The binder covered a patch of strands and loops on the UPF0235 protein CTY25_13110 from Hyphomicrobiales, a surface where several arginines lie among small polar residues, glycines, prolines and a few leucines.

Target sequence: MTPEPLGFLRIEGAELLLSVRLTPRGGRDGIEGVKRLSDGRNVLAARVRALPESGAANAALASLLSKELDVPAGAVAIVGGATSRLKTIRIRAAYQDVRQRMVHRGWVPQG

Starting design, an 87-residue minibinder: SLEELKREAQRLIDEINDTYDEIEDLLNLVKAGKPSPEIIEKLKKHLAKYEKIYNKLKSMGVVDPKVLKSLLKDYREIKKEVNKAAQ

Backbone model:
């Protein structure tokens, strides 16, 4: 059975993908919730203290997602948008587990 | 105090980051073929706001030079994109 898509959290082929807008140079590392972009796309908004140098902000994002979604660090990889604020993240975990964690965090409605 | 000044600098960094995100959002509309005079005017206003905040951050004397350098690099990139969108 294919899980119901959220747009920003979706299954494509065998991969669970997450769309994130990453803001560097923040006052804290944190997930700010779902934001709708002007073109209609939904993204998970994240903020990290790290500078936007190609390795540092991406590494901080991966660590933040691992912690917030309760998945191993090796389960989180940036697979698109490495030099962009808009990132595509691969998560090696079950869609239902990740979605339920997001519900627990209050980022998405229980559905 | 130095702590108060550093907190104000971070608030301005958060604001300039938000301004950058707004510019990128509007540029994506232009790239999707949805420009308008209103969008171009908003882009110009946001770019001016970005520059104003950057100059303030630089003048405060408490912002890490690496942060200032990254903000200036971002400014140059978005200025190029906004100018392109406005032609």
């Amino acid at each position: 059975m294919t899980p119901e898509p959220l747009g920003f959290l979706r299954i494509e082929g065998a991969e669970l993908l997450l769309s994130v807008r990453l803001t560097p140079r923040g006052g804290r590392d944190g997930i700010e919730g779902v934001k709708r972009l002007s073109d209609g796309r939904n993204v998970l908004a994240a903020r990290v203290r790290a500078l936007p140098e190609s390795g540092a902000a991406n590494a901080a994002l991966a660590s933040l997602l691992s912690k917030e979604l309760d998945v191993p660090a090796g389960a989180v990889a940036i697979v698109g948008g490495a030099t962009s604020r808009l990132k595509t993240i691969r998560i090696r975990a079950a869609y239902q587990d990740v979605r339920q964690r997001m519900v627990h965090r209050g980022w998405v409605p229980q559905g | 105090s130095l702590e108060e000044l550093k907190r104000e600098a971070q608030r301005l960094i958060d604001e300039i980051n938000d301004t950058y995100d707004e510019i990128e959002d509007l540029l994506n509309l232009v790239k999707a073929g949805k420009p308008s005079p209103e969008i171009i005017e908003k882009l110009k206003k946001h770019l001016a706001k970005y520059e104003k905040i950057y100059n303030k951050l630089k003048s405060m004397g408490v912002v890490d030079p690496k942060v200032l350098k990254s903000l200036l690099k971002d400014y140059r990139e978005i200025k190029k994109e906004v100018n392109k969108a406005a032609q």

Helices 1 and 3 of the binder faced the target. Each trial made one replacement in the best design so far, called the reference. All structures and outcomes came from computation, and none was measured in an experiment.

## Trial 1: Leu29→Glu

The model predicted that Leu29→Glu would weaken the interface. Leu29, on helix 1, had rested against the target's Ser38 and Asp39, whereas glutamate only grazed Ser38. Elsewhere, binder Asp25 gained a salt bridge to target Arg21, but binder Gln10, Asp18 and Asp25 each lost a polar contact. An acid was probably a poor neighbour for target Asp39, and leucine stayed.

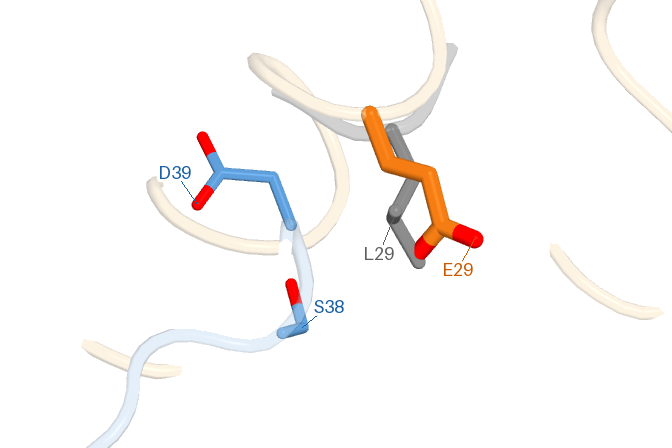
Leu29→Glu beside target Ser38 and Asp39, with the old side chain in gray, the new one in orange and target residues in blue. Each close-up shows one of several predicted models, with close polar atoms joined by dashes; the text follows the consensus of the predictions, so the two can differ.

## Trial 2: Gln10→Val

The Gln10→Val variant was predicted to be a weaker binder than the reference. From helix 1, glutamine had hydrogen-bonded to the backbone of target Arg25 and lain against Gly27. Valine, which is shorter and has no polar group, made no lasting contact with that loop. Gln10 was kept.

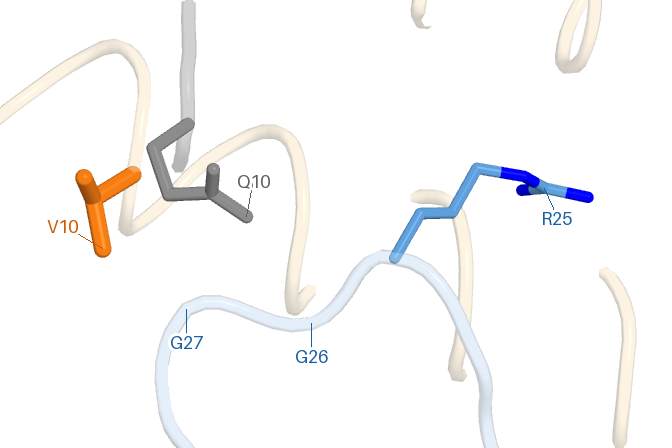
Gln10→Val near target Arg25, Gly26 and Gly27.

## Trial 3: Asp21→Arg

Given Asp21→Arg, the binder was expected to bind the target worse. The new arginine on helix 1 still leaned on the target's own Arg21 but lacked the aspartate's hydrogen bond to target Thr23. Binder Gln10 and Asp18 also lost their contacts. A long, positive side chain was probably hard to accommodate among the target's arginines, and the replacement was dropped.

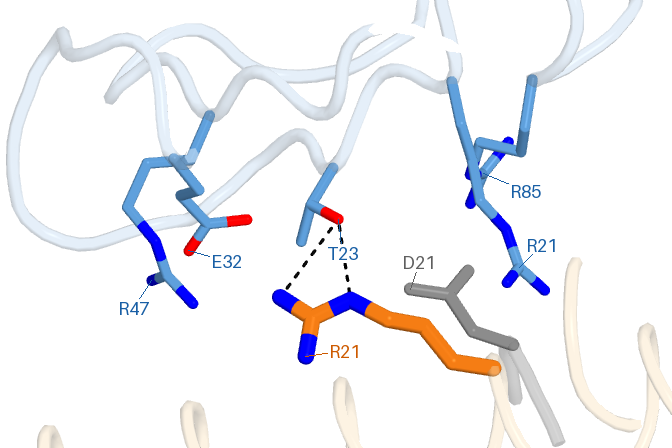
Binder Asp21→Arg among target Arg21, Thr23, Glu32, Arg47 and Arg85.

## Trial 4: Asp18→Tyr

With Asp18→Tyr, the modelled binder bound less avidly. Asp18, on helix 1, had formed a salt bridge with target Arg47, while tyrosine found no stable partner. Binder Gln10 also lost its hydrogen bond to the target backbone. The ring apparently offered nothing to offset the missing charge pair, so Asp18 remained.

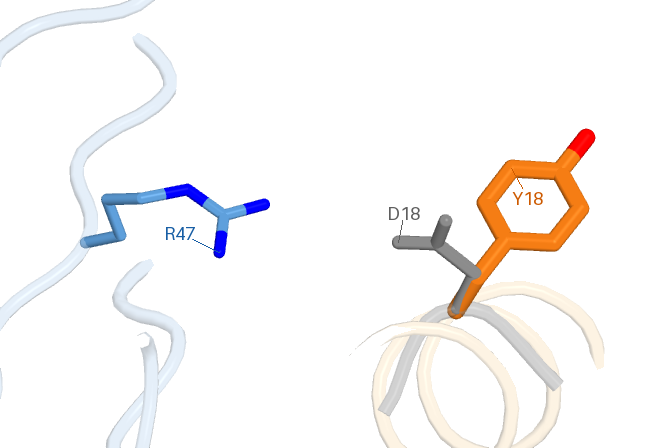
Asp18→Tyr beside target Arg47.

## Trial 5: Asp14→His

According to the model, Asp14→His weakened the interface. Asp14, a helical turn from Asp18, had also paired with target Arg47, which histidine merely brushed. Binder Gln10 lost its hold on the target, and binder Asp25 lost a hydrogen bond to target Ser38. A mostly neutral histidine seemed a poor substitute for an acid facing arginine, and the reference stood.

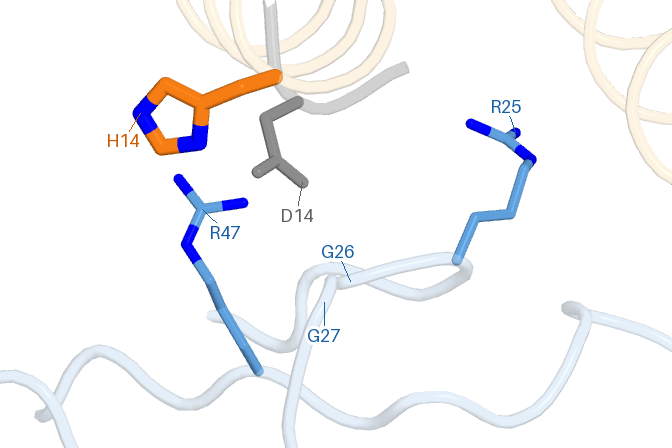
Asp14→His near target Arg25, Gly26, Gly27 and Arg47.

## Trial 6: Asp25→Gly

The Asp25→Gly variant was computed to bind more weakly than the reference. This helix 1 aspartate had sat against target Ser38 and hydrogen-bonded to both its side chain and its backbone. Glycine only skimmed Ser38 and Asp39, and the links from binder Asp18 to target Arg47 and from binder Asp21 to target Thr23 disappeared. Glycine also tends to destabilize helices, which may have contributed. Asp25 was retained.

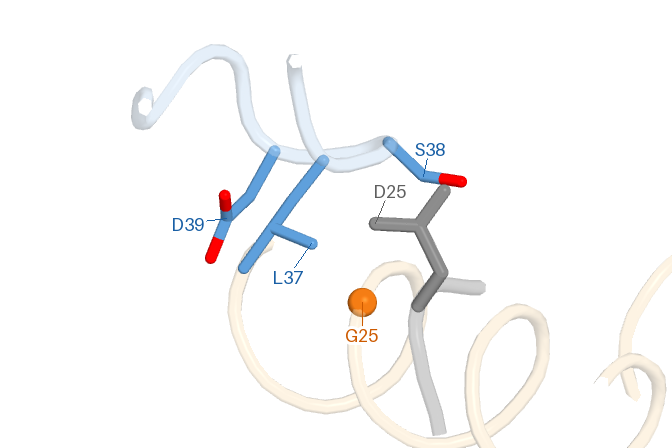
Asp25→Gly next to target Leu37, Ser38 and Asp39.

## Trial 7: Ser70→Glu

A binder given Ser70→Glu was predicted to bind worse. On helix 3, the small serine had hydrogen-bonded to target Arg25 and fitted against Pro52. Glutamate did neither and brought its charge close to target Glu53, which suggested repulsion. Binder Asp14 gained a hydrogen bond to the backbone of target Gly27, while binder Lys66 lost its packing against target Leu51. Serine stayed.

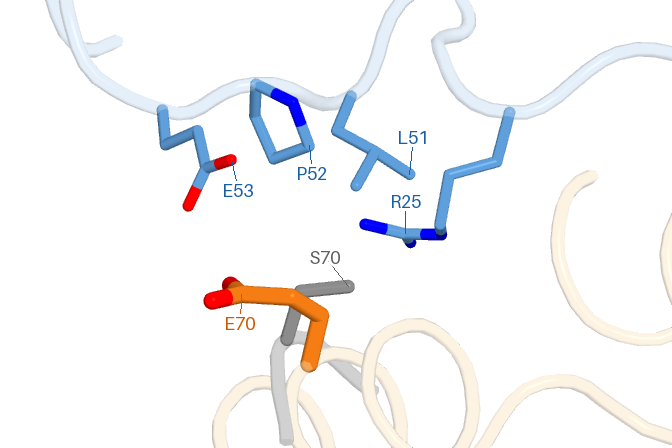
Ser70→Glu among target Arg25, Leu51, Pro52 and Glu53.

## Trial 8: Asp21→Asn

With Asp21→Asn, the binder was expected to bind more avidly. Asparagine preserved the aspartate's packing against target Arg21 and its hydrogen bond to Thr23, and added a hydrogen bond to Arg85. The amide is about the size of the acid but can both donate and accept hydrogen bonds, which may have suited this spot better than a negative charge. The variant became the reference.

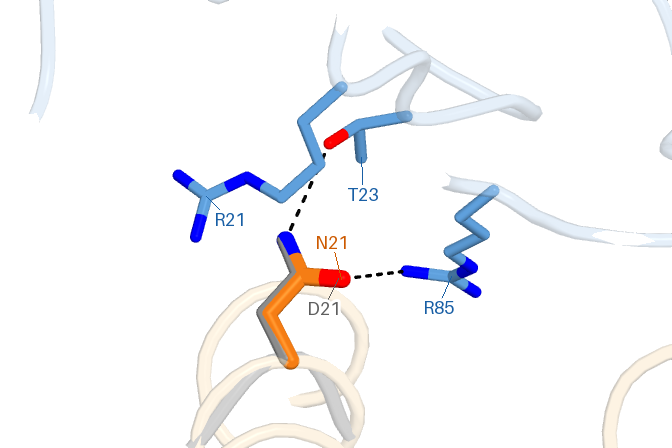
Binder Asp21→Asn with target Arg21, Thr23 and Arg85.

## Trial 9: Arg11→Lys

The model indicated that Arg11→Lys left the interface intact. Neither residue at this helix 1 position held a contact with the target, and both are positively charged, which plausibly explained the lack of effect. The reference kept Arg11.

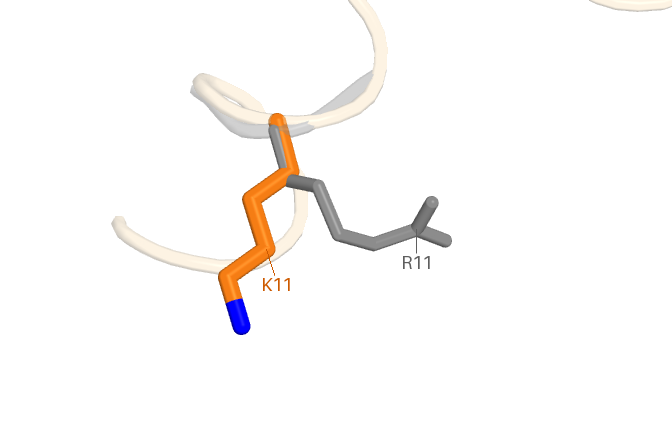
Arg11→Lys, with no target residue near enough to be drawn.

## Trial 10: Asp14→Asn

The Asp14→Asn variant was a weaker predicted binder than the reference. In that reference, Asp14 had only fringe contacts with target Arg25, Gly26, Gly27 and Arg47, and asparagine retained just the one with Gly26. Binder Asn17 gained a hydrogen bond to the backbone of target Arg25, but its own backbone lost one to target Arg85. Together with the histidine result, this suggested that negative charge near Arg47 helped even without a firm salt bridge. Asp14 remained.

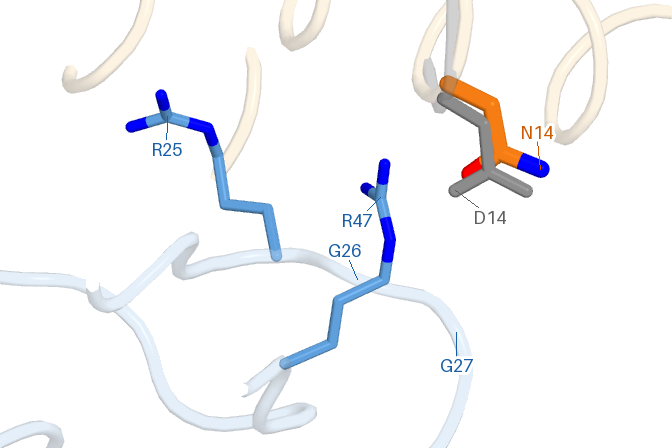
Asp14→Asn near target Arg25, Gly26, Gly27 and Arg47.

## Trial 11: Asn17→Asp

Given Asn17→Asp, the binder was predicted to bind far better. Asn17, on helix 1, had hydrogen-bonded to target Arg25 and the backbone of Pro24. Aspartate instead formed salt bridges with both Arg25 and Arg85, while keeping the packing against Thr23 and the bond from its own backbone to Arg85. Binder Asp14 also regained its salt bridge to target Arg47. Placing a charge between two arginines with almost no change in shape probably accounted for the gain. Asp17 joined Asn21 in the new reference.

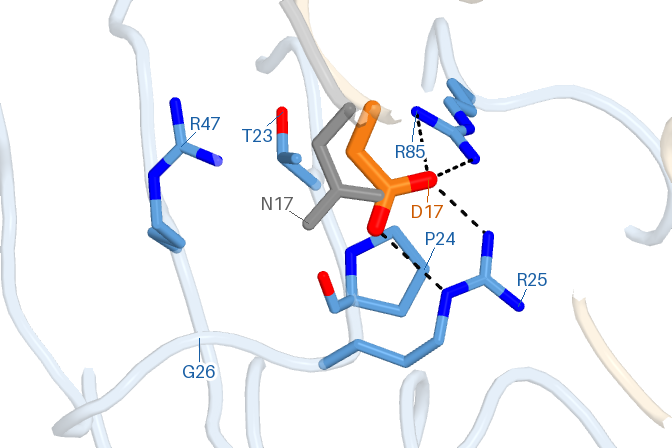
Asn17→Asp among target Thr23, Pro24, Arg25, Gly26, Arg47 and Arg85.

## Trial 12: Asn21→Tyr

With Asn21→Tyr, the modelled binder bound far less avidly. Tyrosine kept the asparagine's contacts with target Arg21, Thr23 and Arg85 and added packing against Arg85, so its own contacts did not explain the drop. Farther away, binder Gln10 and Ile13 lost their contacts with target Arg25, and Gln10 left Gly27 for the backbone of Gly26. Binder Lys66 and Val67 settled against target Leu51 and Arg25, respectively. The bulky ring may have shifted how the binder sat. Asn21 was kept.

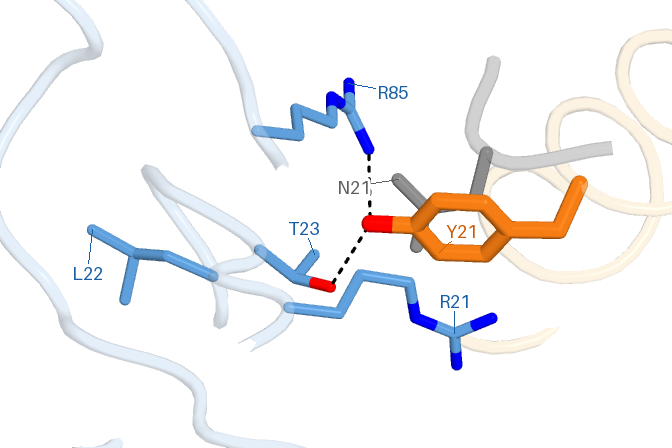
Binder Asn21→Tyr with target Arg21, Leu22, Thr23 and Arg85.

## Trial 13: Tyr20→Glu

In the model, Tyr20→Glu left the interface about as strong as before. Like tyrosine, glutamate at this helix 1 position lay against target Arg85, and it added salt bridges to Arg25 and Arg85. Meanwhile, binder Asp25 let go of target Ser38 and paired with target Arg21. The gains and losses may have cancelled, and Tyr20 stayed.

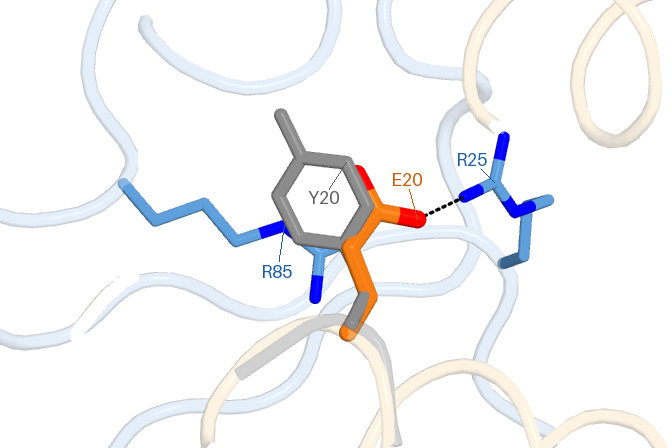
Tyr20→Glu beside target Arg25 and Arg85.

## Trial 14: Leu29→Phe

The Leu29→Phe variant was about level with the reference in predicted binding. Phenylalanine covered target Ser38 and Asp39 as leucine had. Considered alongside the glutamate result, this suggested that the position preferred a nonpolar side chain but gained nothing from extra bulk. Leu29 was retained.

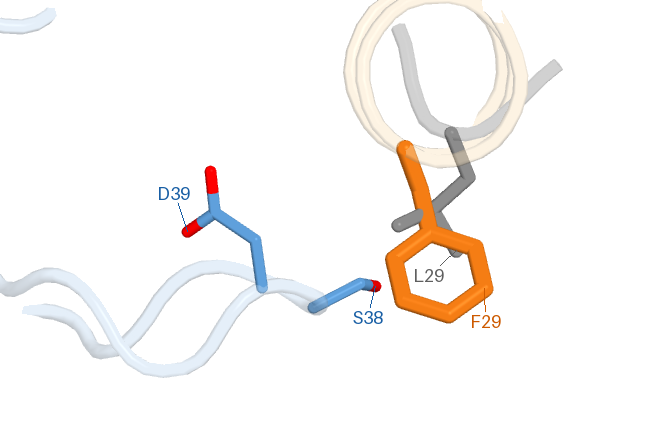
Leu29→Phe beside target Ser38 and Asp39.

## Trial 15: Glu24→Leu

A binder given Glu24→Leu was expected to bind much the same. Glu24, on helix 1, had hydrogen-bonded to the backbone of target Arg85, and leucine rested against that residue instead. One contact apparently made up for the other, and the reference kept Glu24.

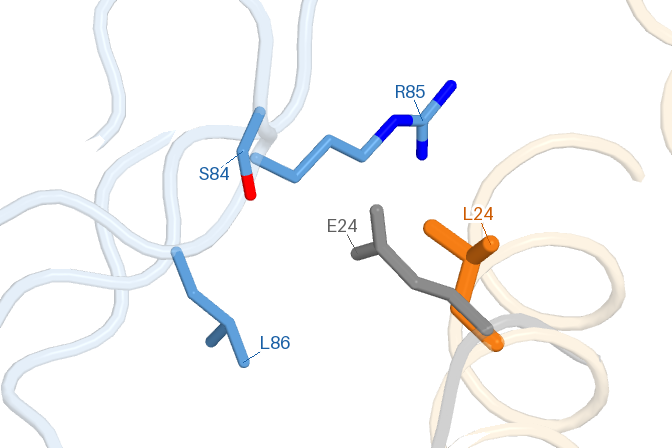
Glu24→Leu near target Ser84, Arg85 and Leu86.

## Trial 16: Lys66→Ile

With Lys66→Ile, the binder was predicted to bind about as before. Both side chains on helix 3 made only glancing contact with target Leu51, so the added hydrophobicity probably went unused. Nearby, binder Ser70 traded its packing against target Pro52 for a hydrogen bond to Glu53. The replacement was not carried forward.

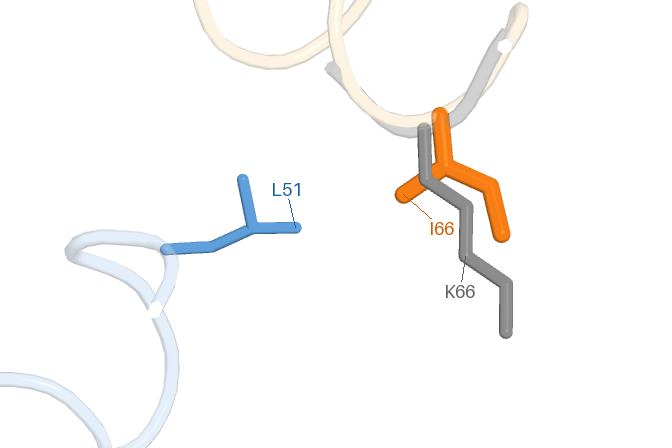
Lys66→Ile near target Leu51.

## The resulting design

The best design overall was that of trial 11, carrying Asn17→Asp and Asp21→Asn. It was predicted to bind far better than the starting design, and its interface was modelled with confidence.

Final sequence: SLEELKREAQRLIDEIDDTYNEIEDLLNLVKAGKPSPEIIEKLKKHLAKYEKIYNKLKSMGVVDPKVLKSLLKDYREIKKEVNKAAQ

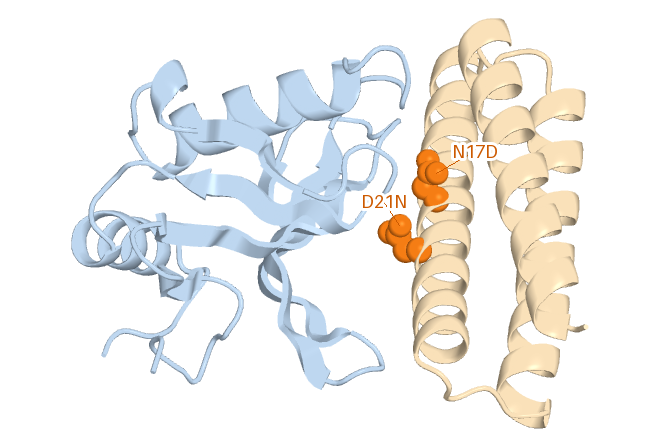
The whole final complex, with the target in pale blue, the binder in pale orange and the side chains from Asn17→Asp and Asp21→Asn as orange spheres.

## What the predictions favored

The predictions favored acids on helix 1 placed directly opposite the target's arginines: Asp17 between target Arg25 and Arg85, and Asp14 and Asp18 facing target Arg47. Placement seemed to matter more than total charge, since an extra acid at binder position 20 brought no net gain and position 21 did best with a compact, neutral asparagine.

Around these, the preferred binder had Gln10 reaching the backbone of target Arg25, Asp25 hydrogen-bonding to target Ser38, a nonpolar leucine or phenylalanine at position 29, and a small, polar Ser70 beside target Pro52. Binder Ile13 and Leu71 packed against target Arg25, and binder Asp74 paired with target Arg25 and Arg85, although no trial tested these three. Binder positions 11, 20, 24 and 66 each tolerated the one replacement tried.

The predictions argued against removing the binder's acids at 14, 17, 18 or 25, shortening position 10 to valine, putting a large arginine or tyrosine at 21, or placing glutamate at 29 or 70, near the target's own Asp39 and Glu53.